# Reading the interface between a helical minibinder and a DUF4440 protein

A leucine set among acidic side chains is the most distinctive residue of this site on the target, a DUF4440 domain-containing protein. Facing it is an 81-residue minibinder that presents two helices.

Target sequence: MSTTVQPPDEQVTTELHAIERRRQRALVDVDLETLDDLFDDTLVHTHAHGITHTKTQLLEHTVNRRPYLRITRGEITIRLIGDVAVMTGPLTNLIRTPDGGQRTLAGVATQVLRRDNHRGWRFVTFQMTPYSEQT

Starting binder: MAHPTIREYRRYMLAMLRLFRRLAAKFRAAVAAADDLNSPEIRALRAHMRALTRFAHTTWRELQARKRRVRASDGTDDDED

That leucine is target L32. Target V30, L59 and V63 add nonpolar surface, while E33, D36, D37, D41 and E60 supply negative charge. All structures and outcomes here are computed predictions, untested by experiment. Every replacement is made in the binder, and each mutant is built from and compared with the reference, the best design so far.

## 1. L52->F

L52, on binder helix 2, only grazes target T56. The predicted effect of L52->F on binding is neutral, and the reference stands. The larger ring rests against T56, but this extra packing apparently adds little.

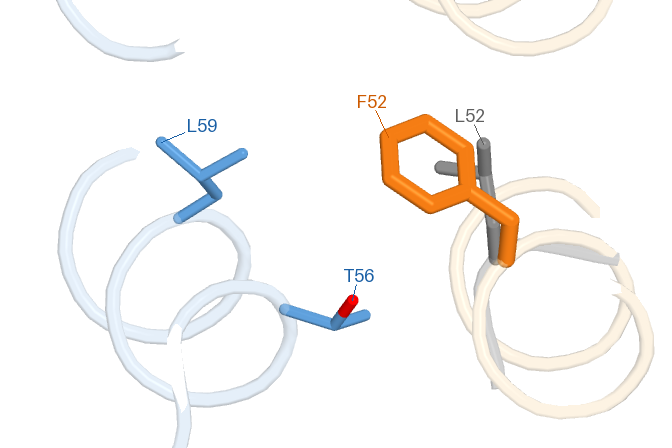
L52->F beside target T56 and L59, with the old side chain gray, the new one orange and target residues blue. Each close-up shows one of several predicted models, with close polar atoms joined by dashes; the discussion ignores those that don't recur across predictions.

## 2. F55->M

F55, on helix 2, lies against target L59, E60 and V63. F55->M leaves a far stronger predicted binder, which becomes the reference. Methionine keeps the same partners, and binder R11 gains hydrogen bonds to the backbone of target D29 and V30, although binder E8 loses its salt bridge to target R66. A flexible chain may fit here better than a rigid ring, letting the binder settle.

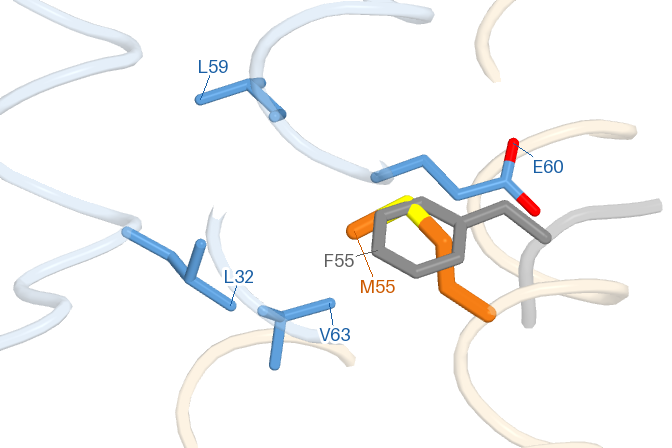
F55->M among target L32, L59, E60 and V63.

## 3. A2->D + P4->D + M55->Y

The backbone of A2 hydrogen-bonds to target R66, P4 leans on that arginine, and M55 covers target L59, E60 and V63. These replacements seem to diminish predicted affinity greatly and are dropped. No reliable pose emerges. Returning a ring to position 55 or adding acids near an acidic target could be responsible.

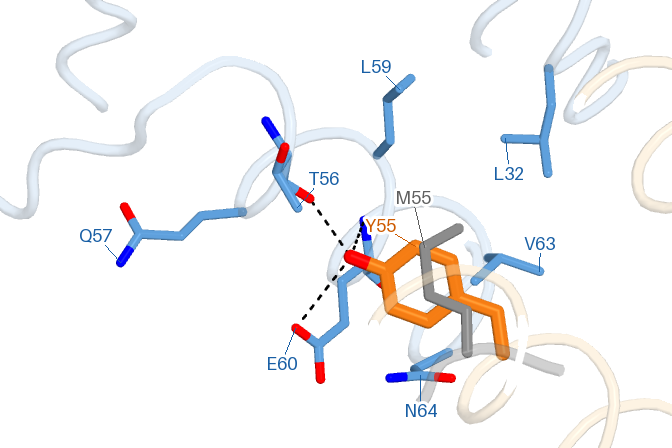
M55->Y with nearby target residues, including L59, E60 and V63.

## 4. K26->R

K26, on helix 1, forms a salt bridge with target D41 but sits near the like charge of target R119. With K26->R, the binder is expected to bind about as strongly, so the reference keeps lysine. Arginine preserves the bridge and avoids R119, suggesting that either base serves.

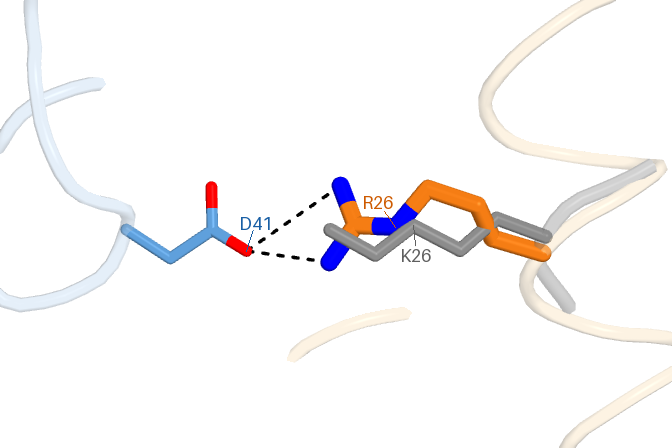
K26->R beside target D41.

## 5. L19->V

L19, on helix 1, contacts target L32, E33 and D36. The predicted verdict on L19->V is worsened binding, so leucine stays. Valine still meets E33 and D36 but loses L32, probably because it is too short to reach that nonpolar surface.

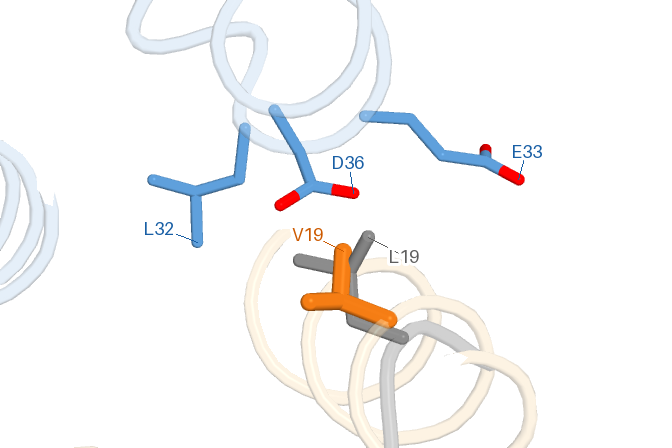
L19->V with target L32, E33 and D36.

## 6. A2->L + Y12->R + L19->M

A2 bonds through its backbone to target R66, Y12 covers target V30 and V63, and L19 meets target L32, E33 and D36. The replacements loosen the modelled grip and are not kept. L2 adds contact with target R96, but R12 trades V63 for L32, M19 touches only target D36 and L59, and binder R11 loses its hydrogen bonds. Helix 1 may be seated less well, though no single replacement can be blamed.

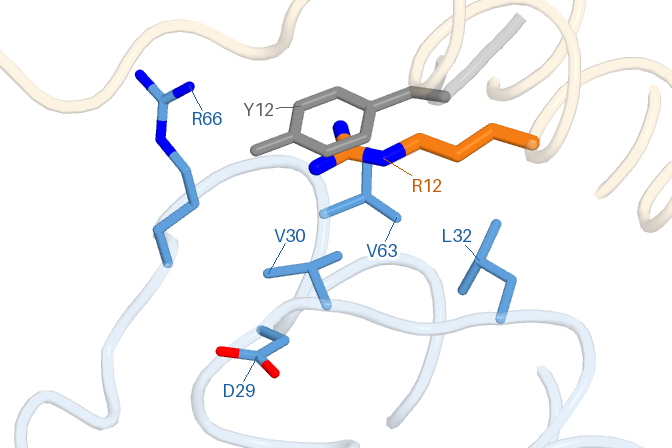
Y12->R among target D29, V30, L32, V63 and R66.

## 7. M16->L + K26->R + D74->G

M16, on helix 1, touches target L32 and V63, K26 pairs with target D41, and loop residue D74 has no lasting partner. The computed effect on binding is an improvement, and all three replacements enter the reference. L16 retains L32, R26 retains D41, and G74 stays unengaged. Since K26->R alone is neutral, the gain presumably involves the others, perhaps through leucine's compact shape or the removal of a negative charge.

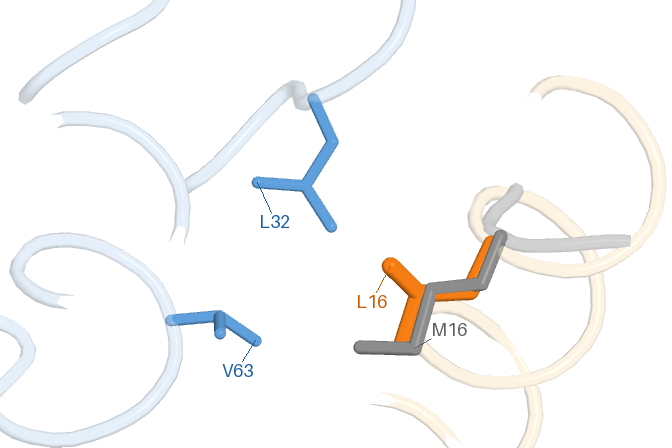
M16->L with target L32 and V63.

## 8. R54->N

R54, on helix 2, forms a salt bridge with target E60. R54->N leaves a weaker predicted binder, and arginine stays. Asparagine makes no stable contact, likely lacking both the reach and the charge to engage E60.

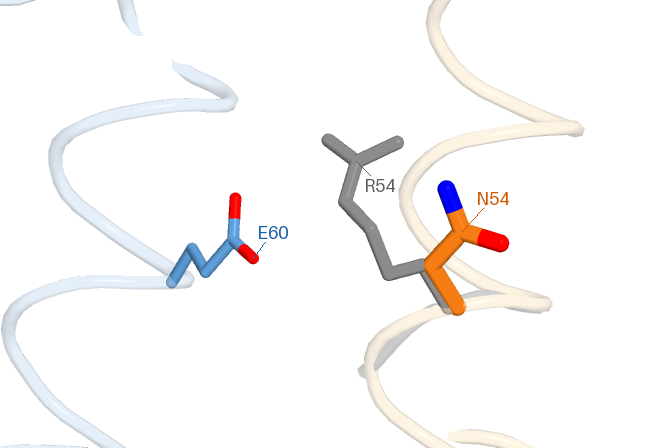
R54->N beside target E60.

## 9. A2->L + R26->I + A51->G

A2 brushes target R96, R26 pairs with target D41, and A51 skims target T56. The combination seems to diminish predicted affinity sharply and is discarded. With no dependable pose, explanations are tentative: isoleucine cannot form a salt bridge, and glycine may destabilize helix 2.

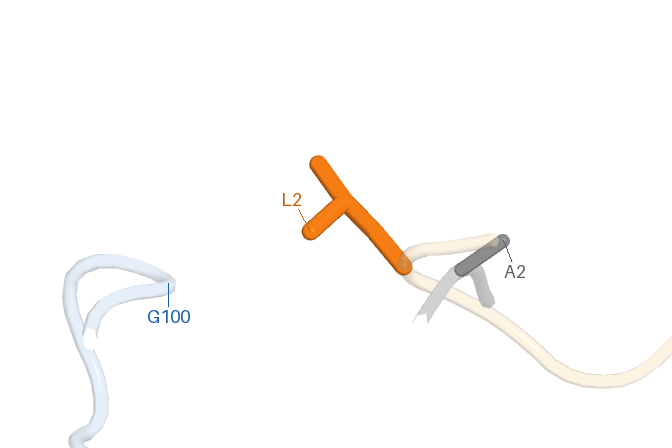
A2->L near target G100, with the mutant laid onto the earlier design's pose.

## 10. M1->Q

M1, in the N-terminal loop, rests on target Q102. After M1->Q, the binder is expected to bind about as strongly, and the reference is unchanged. Glutamine only brushes target P98 and G100, so the Q102 contact appears dispensable.

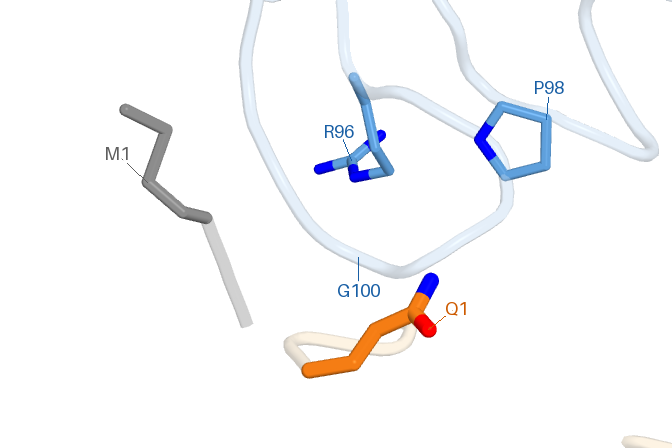
M1->Q near target R96, P98 and G100, with the old binder laid onto the new pose.

## 11. R54->Q

R54 pairs with target E60 in the reference. The predicted verdict on R54->Q is greatly worsened binding, so it is not kept. Glutamine is longer than asparagine yet also fails to hold E60, which points to charge as the missing property. The contacts do not explain why it fares worse.

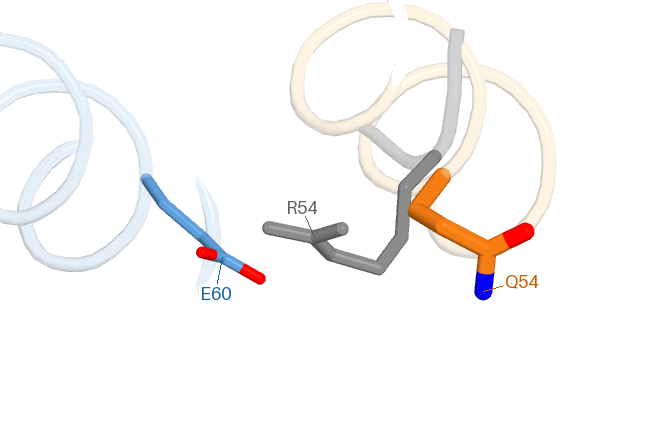
R54->Q beside target E60.

## 12. H3->Y

Loop residue H3 makes glancing contact with target R66. With H3->Y, the modelled grip stays much as it was, and histidine remains. Tyrosine is equally peripheral, which probably accounts for the tolerance.

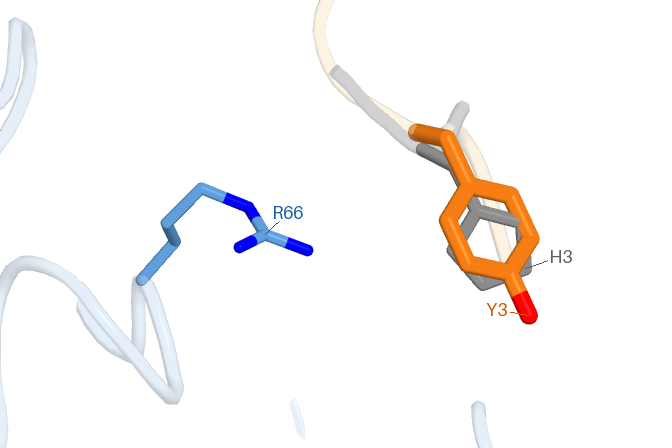
H3->Y beside target R66.

## 13. L23->A

L23, on helix 1, has no persistent contact with the target. The predicted effect of L23->A is an improvement, making this mutant the reference. Alanine has no partner either, but its neighbour R22 gains a salt bridge to target D37. Removing bulk may help indirectly, by letting the helix or nearby side chains adjust.

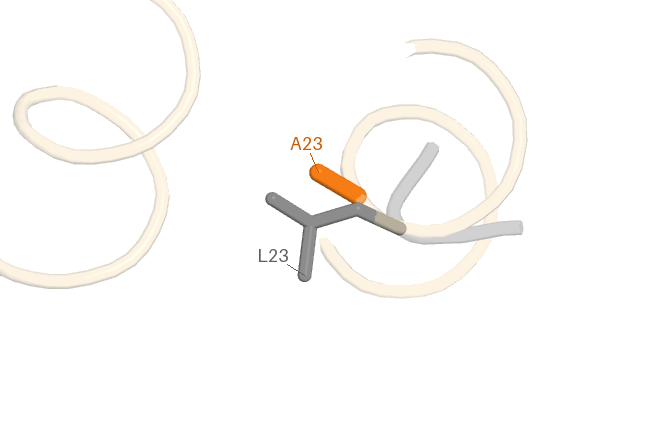
L23->A, with no target residue close enough to draw.

## 14. R11->Y + R18->K + R26->Y

Along helix 1, R11 bonds to the backbone of target D29 and V30, R18 pairs with target E33, and R26 with target D41. The replacements leave a far weaker predicted binder and are dropped. K18 preserves its salt bridge, but Y11 merely skims the surface and Y26 loses D41. The tyrosines are thus the likelier causes, though this mutant cannot separate them.

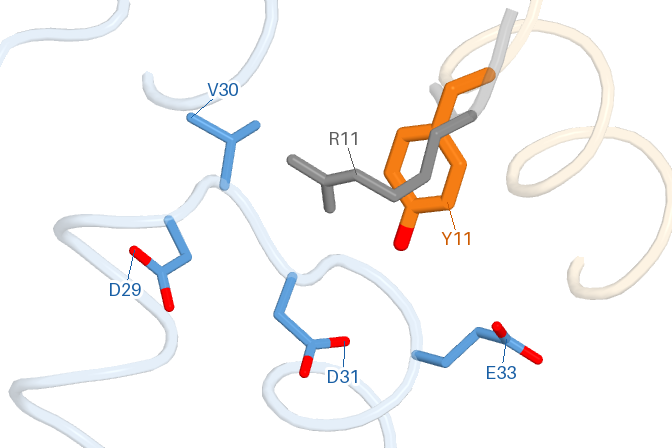
R11->Y near target D29, V30, D31 and E33.

## 15. M1->W + A2->Y + R54->Y

M1 lies on target Q102, A2 grazes target R96, and R54 bridges to target E60. This set seems to diminish predicted affinity, and the reference holds. Y2 settles against R96, but W1 finds no stable partner and Y54 hardly meets E60. Losing the salt bridge is a plausible cause, consistent with mutants 8 and 11.

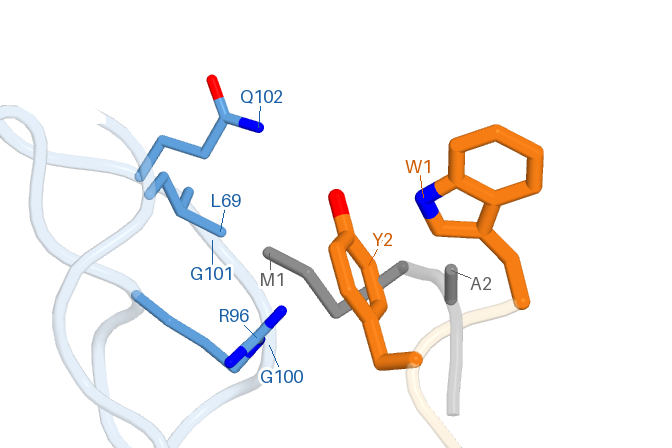
M1->W + A2->Y near target L69, R96 and Q102.

## 16. R18->Y

R18 both lies against target E33 and pairs with its charge. With R18->Y, the binder is expected to bind less strongly, so arginine stays. Tyrosine keeps the packing without the salt bridge, and binder M55 loses target L59. Covering E33 seems a poor substitute for matching its charge.

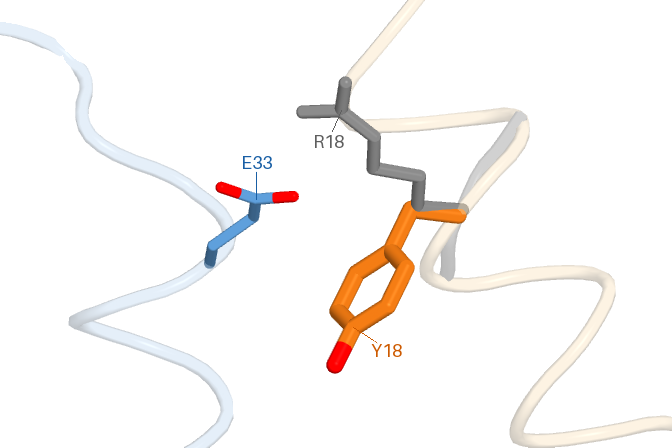
R18->Y beside target E33.

## 17. R18->T + A51->L + M55->R

R18 pairs with target E33, A51 lightly touches target T56 and E60, and M55 covers target L59, E60 and V63. The predicted verdict is greatly worsened binding, and nothing is carried forward. The pose shifts: T18 touches E33 without a salt bridge, L51 presses on T56, and R55 exchanges packing for a bridge to E60. Binder R11 also loses its hydrogen bonds. The new charge pair apparently cannot repay these combined losses.

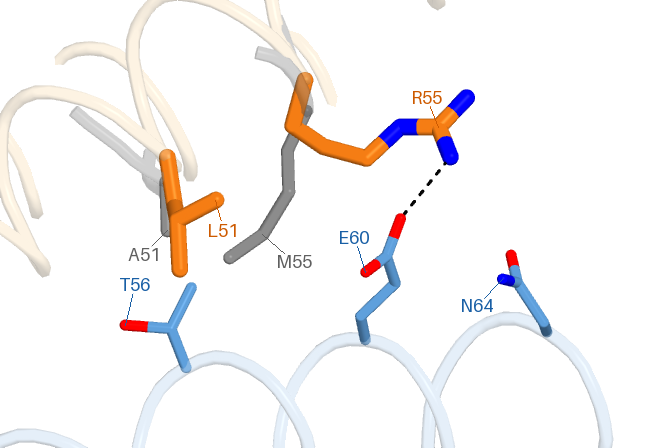
A51->L + M55->R near target T56, E60 and N64, with the old binder laid onto the new pose.

## 18. R26->Y

R26 forms a salt bridge with target D41. R26->Y alone loosens the modelled grip severely and is rejected. Tyrosine has no lasting contact, and binder R22 now lies near the like charge of target R119. Since lysine and arginine perform alike here, positive charge is probably what matters.

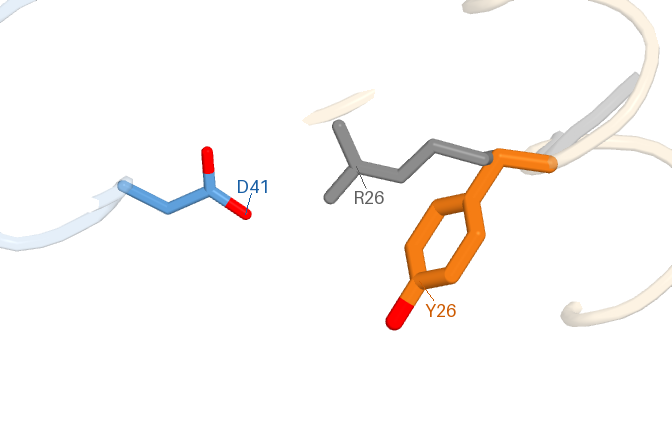
R26->Y beside target D41.

## 19. M1->Y + A51->N + R54->S

M1 contacts target Q102, A51 skims target T56 and E60, and R54 pairs with E60. The computed effect on binding is a large reduction, so the reference stands. Y1 grazes target N64 and P98, N51 meets T56, and S54 loses E60, while binder M55 slips off target V63. The missing bridge again offers an explanation, although the other replacements may contribute.

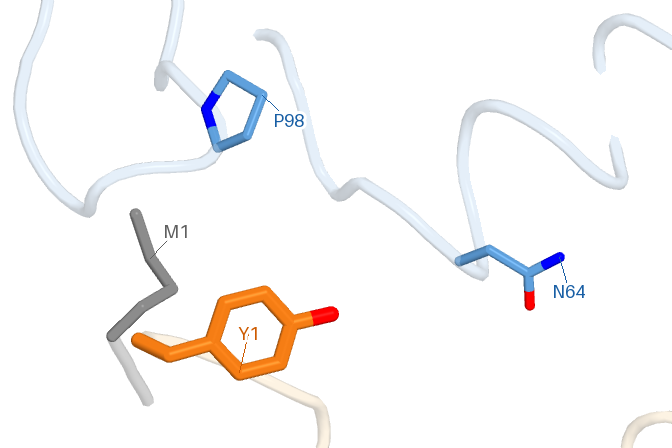
M1->Y near target N64 and P98, with the old binder laid onto the new pose.

## What this target wants from a binder

The best design is mutant 13, which carries M16->L + L23->A + K26->R + F55->M + D74->G and is predicted to bind far better than the start.

Final binder: MAHPTIREYRRYMLALLRLFRRAAARFRAAVAAADDLNSPEIRALRAHMRALTRMAHTTWRELQARKRRVRASGGTDDDED

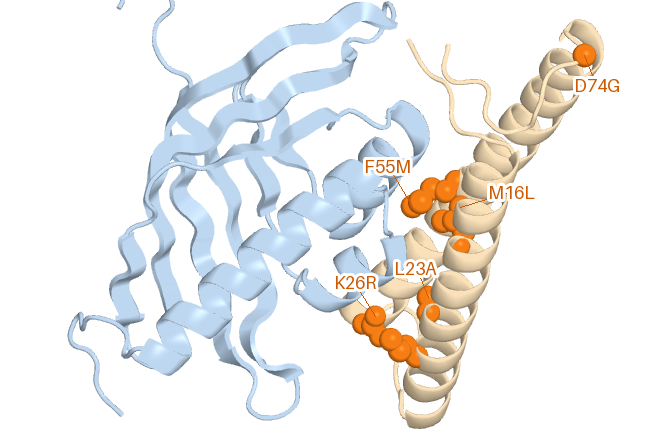
The final complex, with the target pale blue, the binder pale orange and side chains that differ from the start as orange spheres.

The predictions favor a nonpolar centre. Binder A15, L16 and L19 gather around target L32, binder Y12 covers target V30 and V63, and binder M55 lies across target L59, E60 and V63. Methionine does much better than phenylalanine at 55, and leucine better than valine at 19. Away from direct contact, alanine is preferred to leucine at 23.

Around that centre, they favor long, positive side chains: binder R18 for target E33, arginine or lysine at 26 for target D41, and binder R54 for target E60. Binder R22 also pairs with target E33, D36 and D37, and binder R11 holds the target backbone, although neither is tested alone.

The predictions argue against uncharged residues at binder positions 18, 26 and 54, and against shortening L19. Tyrosine or arginine at 55 is also suspect, though seen only in combinations. Single replacements at 1, 3 and 52 change little, so the priority is to cover the target's nonpolar patch and give the surrounding acids positive partners.